# Substitutions in a nanobody against a bacterial DUF3630 family protein

The target is a bacterial DUF3630 family protein: MASSLAAVEEPQMNWRIAQTDRDAEVVMLVNPALDWDSFPTLAEALLQEWELVALERECSADRHSWLLEFEGSRFRLEYEHYSGCWLAVEQPADAEVLLWLARQHQG

The starting nanobody, numbered sequentially rather than by an antibody scheme: EVQLLESGGGEVQPGGSLRLSCAASGFTFSDNAMSWYRQAPGKQREWVSTITSDGTTYYAESVKGRFTISRDNAKNTLYLQMSSLRAEDTAVYYCAKYYYKPLPPPGTYRAELYWGQGTLVTVKP

A model of the two together, with the target as the first chain:
Amino acid sequence: MASSLAAVEEPQMNWRIAQTDRDAEVVMLVNPALDWDSFPTLAEALLQEWELVALERECSADRHSWLLEFEGSRFRLEYEHYSGCWLAVEQPADAEVLLWLARQHQG
Amino acid sequence: EVQLLESGGGEVQPGGSLRLSCAASGFTFSDNAMSWYRQAPGKQREWVSTITSDGTTYYAESVKGRFTISRDNAKNTLYLQMSSLRAEDTAVYYCAKYYYKPLPPPGTYRAELYWGQGTLVTVKP
């Protein structure tokens, strides 16, 4: 009978909004399990929770940049080692949709 | 060429269990994170679970505690053990992986999901 109590905890998949910067039109996100390697998995969970669709998924050695769509509006989900993780708009006209979407998931 | 072949689907009563398998070939299986997705009739394909190359597991909230993803790198096979099945788990289940396509700037890539043909799981009402 296996009785190990030193079970490895699964990473938490808690996305939270750390800050909404209205002037920069950016929503800063945090997730304790987030790093470059975990980003694709955690981002897929975010997309499902926020009902976003990924149109493109780009990456390089120290960043990810995913183009997302929400009901015709487009955002970039960015991850970078020093800057963290954030959503930004592709066009200024989409900023109101991004800010509204962030309010829906303000938790 | 990359091939992912799902199997193990079928009909089951609510509360029942099924084990899905995915036979993989055409890539170095042990170096790749592997995922399960599902698509219910009339709905978009949704993420279910991922296992990384080092064995770390992730689950969608809707299946956490009921589904267990695992892999056997010696057999190039991905598994999904499903238990406590519910009617809302009825879907076609797909084995999937990211494929990284290089872009013109060196060191830049586009990730695309690559998936198999799927296996149908039906949980009777």

Every structure and outcome here is a computational prediction, and none has been confirmed by experiment.

## T108V and A111M

In the binder's CDR3, T108 grazes target C59 and S60, while A111 rests against target R57 and shares a backbone hydrogen bond with it. What is the verdict on T108V with A111M?

Favourable: predicted binding improves, and this mutant becomes the current lead. V108 touches as lightly as the threonine, while M111 keeps the backbone bond and packs against target P40, R57 and C59. The longer, nonpolar side chain plausibly fills space that alanine leaves empty, though neither substitution can be credited alone.

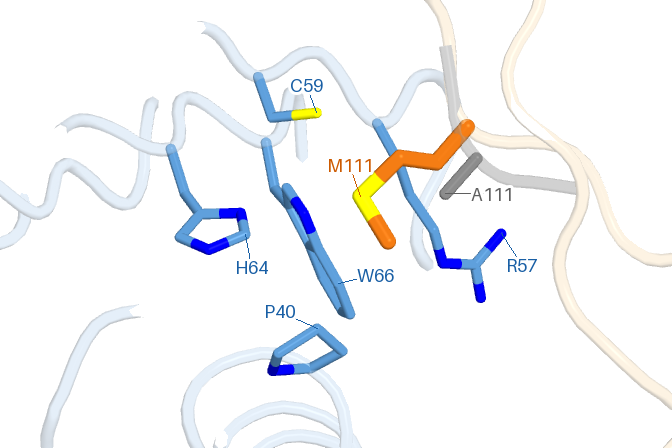
A111M beside target P40, R57, C59, H64 and W66, with the old side chain gray, the new one orange and target residues blue. Throughout, dashed lines are the polar contacts of just the one model drawn; the discussion ignores those that don't recur across predictions.

## T50M and L103G

Binder T50, in CDR2, lies against target T41, and L103, in CDR3, against target E58. What binding outcome is expected from T50M with L103G?

Binding is likely much impaired relative to the current lead. The mutant cannot be placed reliably on the target. Crowding by methionine or the loss of leucine's contact could be responsible, and this pair cannot distinguish them.

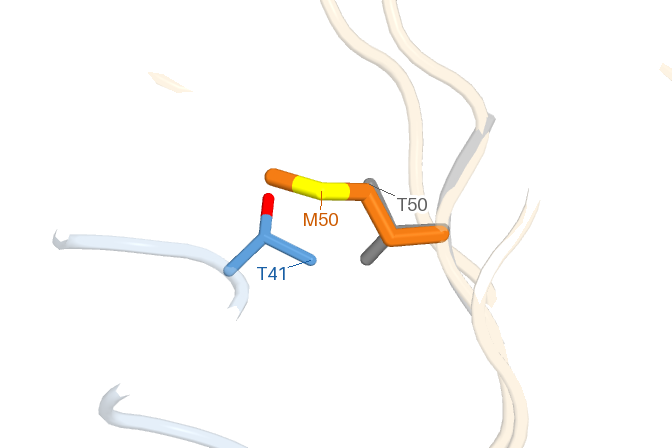
T50M near target T41, with the mutant overlaid on the earlier design's pose.

## Y58I

The binder's CDR2 residue Y58 contacts T41 and L42 on a target helix. True or false: would Y58I outperform the current lead?

False, it is predicted to underperform. Its placement is uncertain, so no new contacts can be assigned. In these surroundings, branched isoleucine may fit the helix less well than a flat ring.

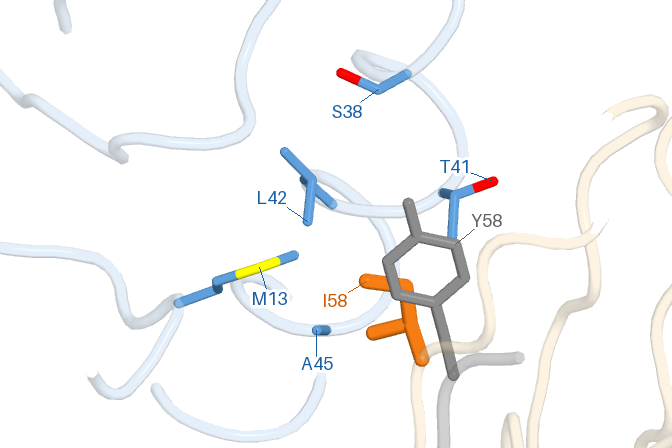
Y58I with target M13, S38, T41, L42 and A45.

## G107V

Binder G107, in CDR3, brushes target C59, S60 and A61. Is G107V bad news for binding?

Yes, predicted binding suffers badly, and no dependable bound arrangement emerges. Glycine allows backbone angles that valine resists, so the loop may need it to turn here.

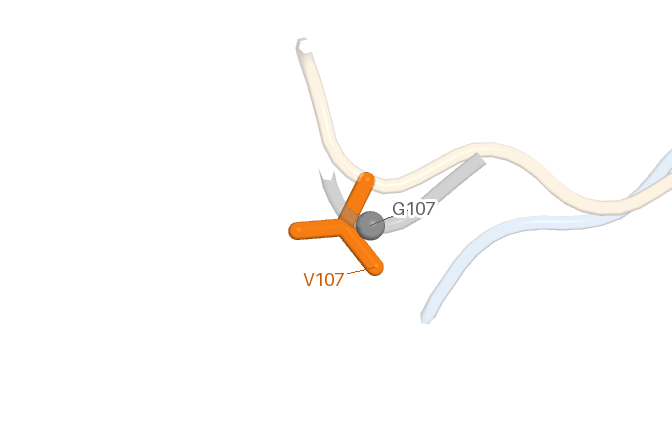
G107V, with no target residue near enough to draw.

## L103H

The binder's L103 leans on target E58. Would L103H tighten or loosen the grip on the target?

Neither, according to the prediction. Histidine makes no lasting target contact, which suggests that leucine's packing contributes little. The current lead keeps L103.

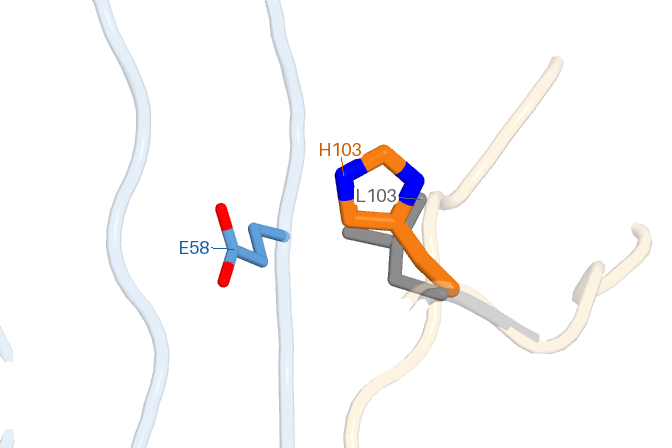
L103H beside target E58.

## P106S

Binder P106, in CDR3, has no persistent contact with the target. Can P106S be made without losing binding?

Yes, binding is expected to hold steady, though the substitution is not carried forward. Serine also stays clear of the target. Elsewhere, binder Y58 meets target P11 and binder K64 meets target E10, without evident benefit.

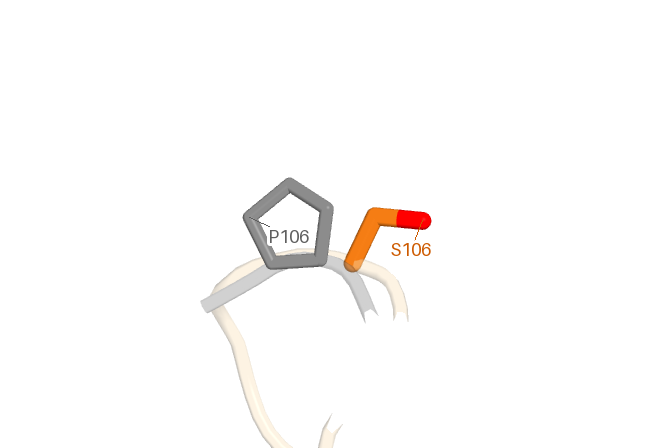
P106S, with no target residue within drawing range.

## T50H

The small side chain of binder T50 sits against target T41. What is the verdict on T50H?

Unfavourable, with weaker predicted binding. The modelled complex is too uncertain to read, but a histidine ring may be too bulky this close to the target helix.

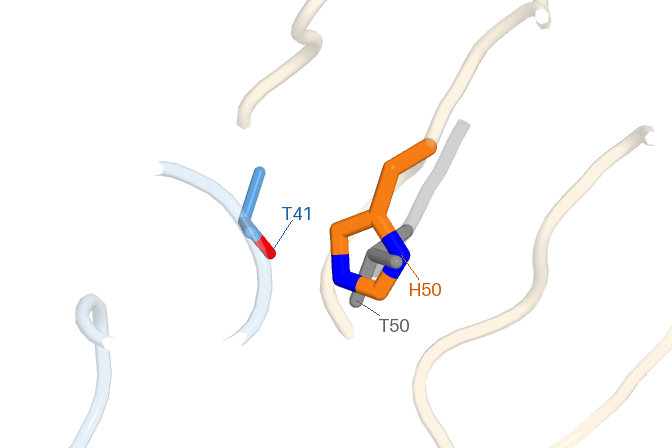
T50H beside target T41.

## Y109N and M111D

In the binder's CDR3, Y109 and M111 form backbone hydrogen bonds with target C59 and R57, respectively, and M111 also packs against target P40, R57 and C59. How should Y109N with M111D compare with the current lead?

Binding is predicted to be severely impaired, with no trustworthy placement. Aspartate puts a charge where methionine offers nonpolar packing, and asparagine removes an aromatic ring. Either might unsettle the pairing with the target strand.

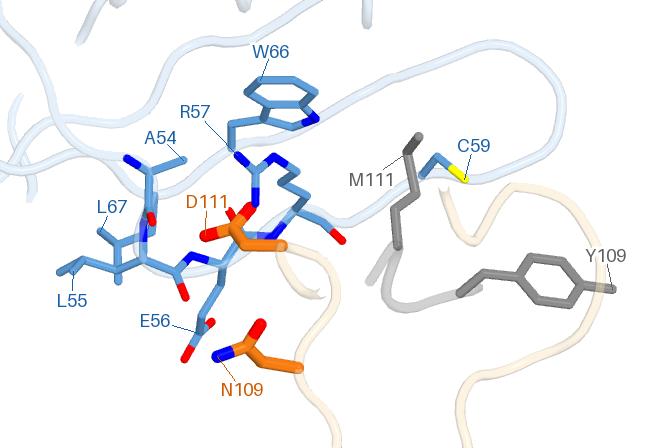
Y109N and M111D overlaid on the earlier design's pose, near target residues including E56, R57, C59 and W66.

## Y109I

Binder Y109 holds target C59 backbone to backbone. True or false: would Y109I bind better than the current lead?

False, it is predicted to fall far short, and its position on the target is unresolved. Isoleucine could in principle make the same backbone bond, so that contact does not explain the loss. The tyrosine ring may support the loop's shape.

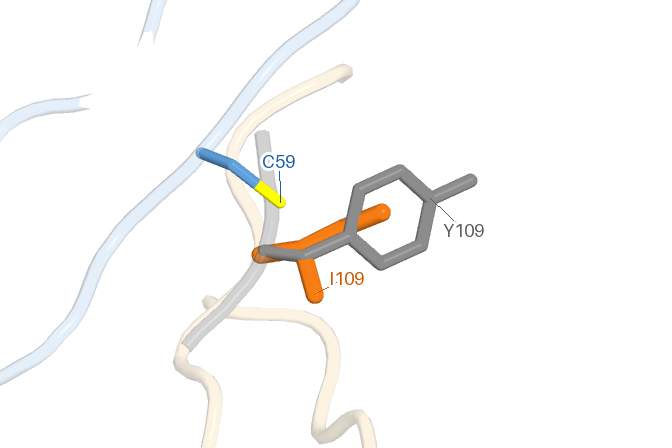
Y109I beside target C59.

## Y98H

The binder's CDR3 residue Y98 packs against target P40 and R57 and hydrogen-bonds to target E44. Does Y98H spell trouble for binding?

Yes, computed binding drops sharply, leaving no reliable picture of the complex. The shorter histidine probably cannot both cover that surface and reach the glutamate as tyrosine does.

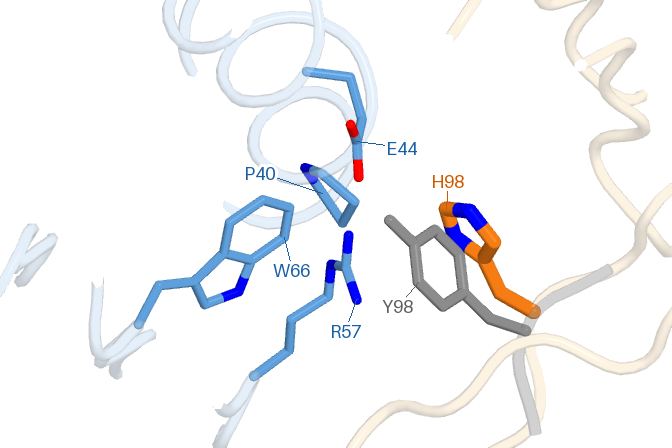
Y98H with target P40, E44, R57 and W66.

## R110S

Binder R110, in CDR3, forms a salt bridge with target E56. Would R110S strengthen or weaken the hold?

Likely neither: predicted binding is about the same, and the current lead retains R110. Serine gives up the bridge and only skims target R57. Charge pairs often gain little over contact with water, which may be the case here.

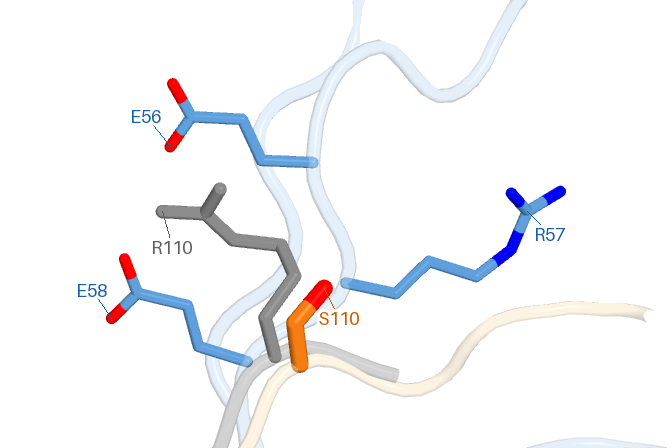
R110S with target E56, R57 and E58.

## L103G

Binder L103 contacts target E58. Can L103G be made on its own without sacrificing binding?

Yes, modelled binding stays level, and the current lead is unchanged. Glycine, like histidine, has no stable target contact, so the leucine appears dispensable. This points to T50M as the likelier cause of the earlier double mutant's large loss.

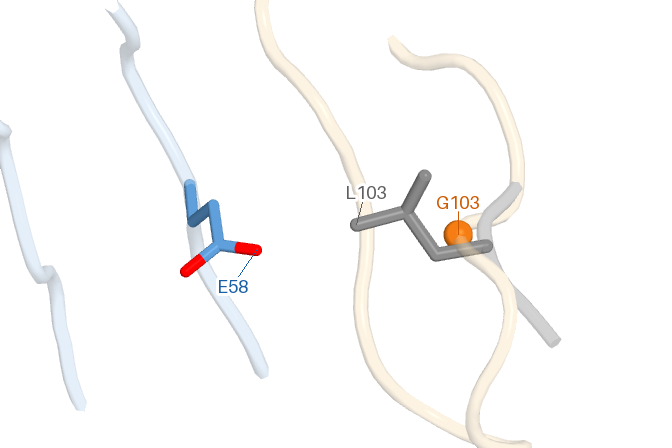
L103G beside target E58.

## T50G

T50G removes the binder side chain that rests on target T41. What is the verdict?

Favourable: binding is predicted to improve, and T50G joins the current lead. Glycine scarcely reaches target T41, while binder Y98 gains packing against target E44. Removing bulk may let the helix settle more comfortably, consistent with the losses in mutants carrying histidine or methionine here.

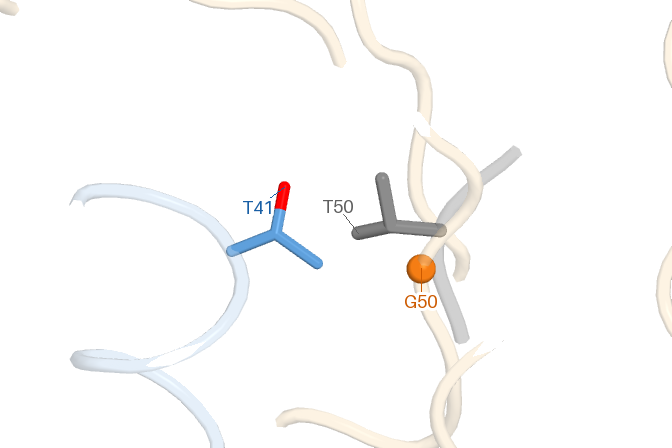
T50G beside target T41.

## Y58V

In the current lead, binder Y58 spreads across target M13, A33, T41 and L42. What outcome is expected from Y58V?

Predicted binding is greatly improved, and this mutant becomes the current lead. V58 packs against target T41 and A45. Target Q48 gains a backbone hydrogen bond from binder E61 and loses a hydrogen bond with binder E46.

Compact valine may allow the helix to seat differently against the framework. The contrast with Y58I could reflect isoleucine's extra carbon or the presence of T50 in that mutant, and these comparisons cannot separate the two.

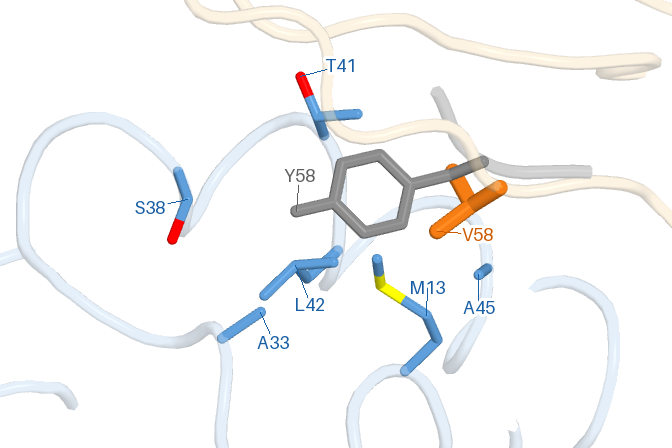
Y58V with target M13, A33, S38, T41, L42 and A45.

## T52S and M111E

Binder T52, in CDR2, touches target S38 and T41. Binder M111 lies against target P40, R57 and C59 and bonds to the R57 backbone. True or false: would T52S with M111E beat the current lead?

False, it is expected to bind far more weakly, and no credible placement emerges. Both mutants with an acid at binder position 111 fare badly, suggesting that the site disfavours negative charge. Each carries a second substitution, however, and losing threonine's methyl group could also matter here.

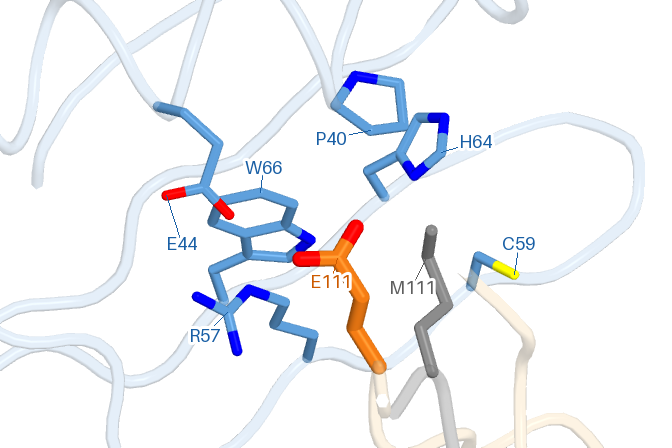
M111E overlaid on the earlier design's pose, with target P40, E44, R57, C59, H64 and W66.

## G50H

Binder G50 makes only glancing contact with target T41. Is G50H bad news for binding?

Yes, predicted binding falls steeply, so glycine stays. Histidine packs against target T41 and hydrogen-bonds to it, but binder T52 loses its contact with target S38. The ring may prop the helix away, costing more than its new contacts repay.

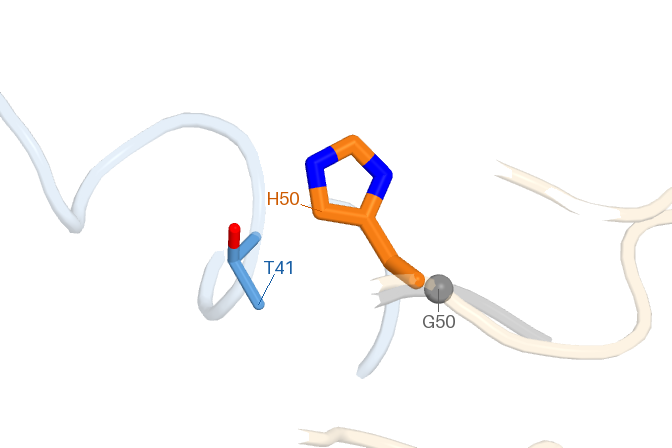
G50H beside target T41.

## T50G, Y58V, T108V and A111M together

The best design overall carries these four substitutions and is predicted to bind far better than the starting nanobody, with a confidently modelled interface.

Its sequence is: EVQLLESGGGEVQPGGSLRLSCAASGFTFSDNAMSWYRQAPGKQREWVSGITSDGTTVYAESVKGRFTISRDNAKNTLYLQMSSLRAEDTAVYYCAKYYYKPLPPPGVYRMELYWGQGTLVTVKP

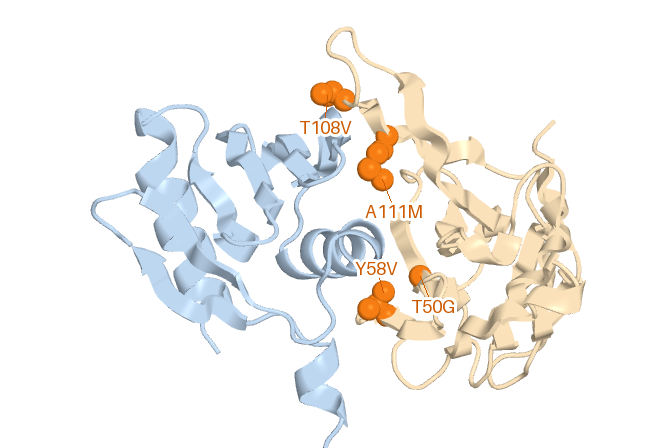
The whole final complex, with the target pale blue, the binder pale orange and side chains that differ from the start shown as orange spheres.

The predictions favour a binder that holds both a helix and a strand of this target. Against the helix bearing target T41, E44, A45 and Q48, they prefer glycine at binder position 50 and, alongside it, valine at 58. Binder W47, T52 and A60 supply further packing, while binder Y37 and Y98 hydrogen-bond to target E44.

Along the strand, binder positions 109 and 111 pair with the backbone of target C59 and R57. The favoured CDR3 has glycine at 107, tyrosine at 109 and nonpolar methionine at 111, whose benefit is seen only together with V108. Binder positions 103, 106 and 110 tolerate the substitutions tried.

In the binder, the predictions argue against bulk at 50, histidine at 98, valine at 107, isoleucine at 109 and, at least alongside T50, isoleucine at 58. Less certainly, they also disfavour an acidic side chain at 111.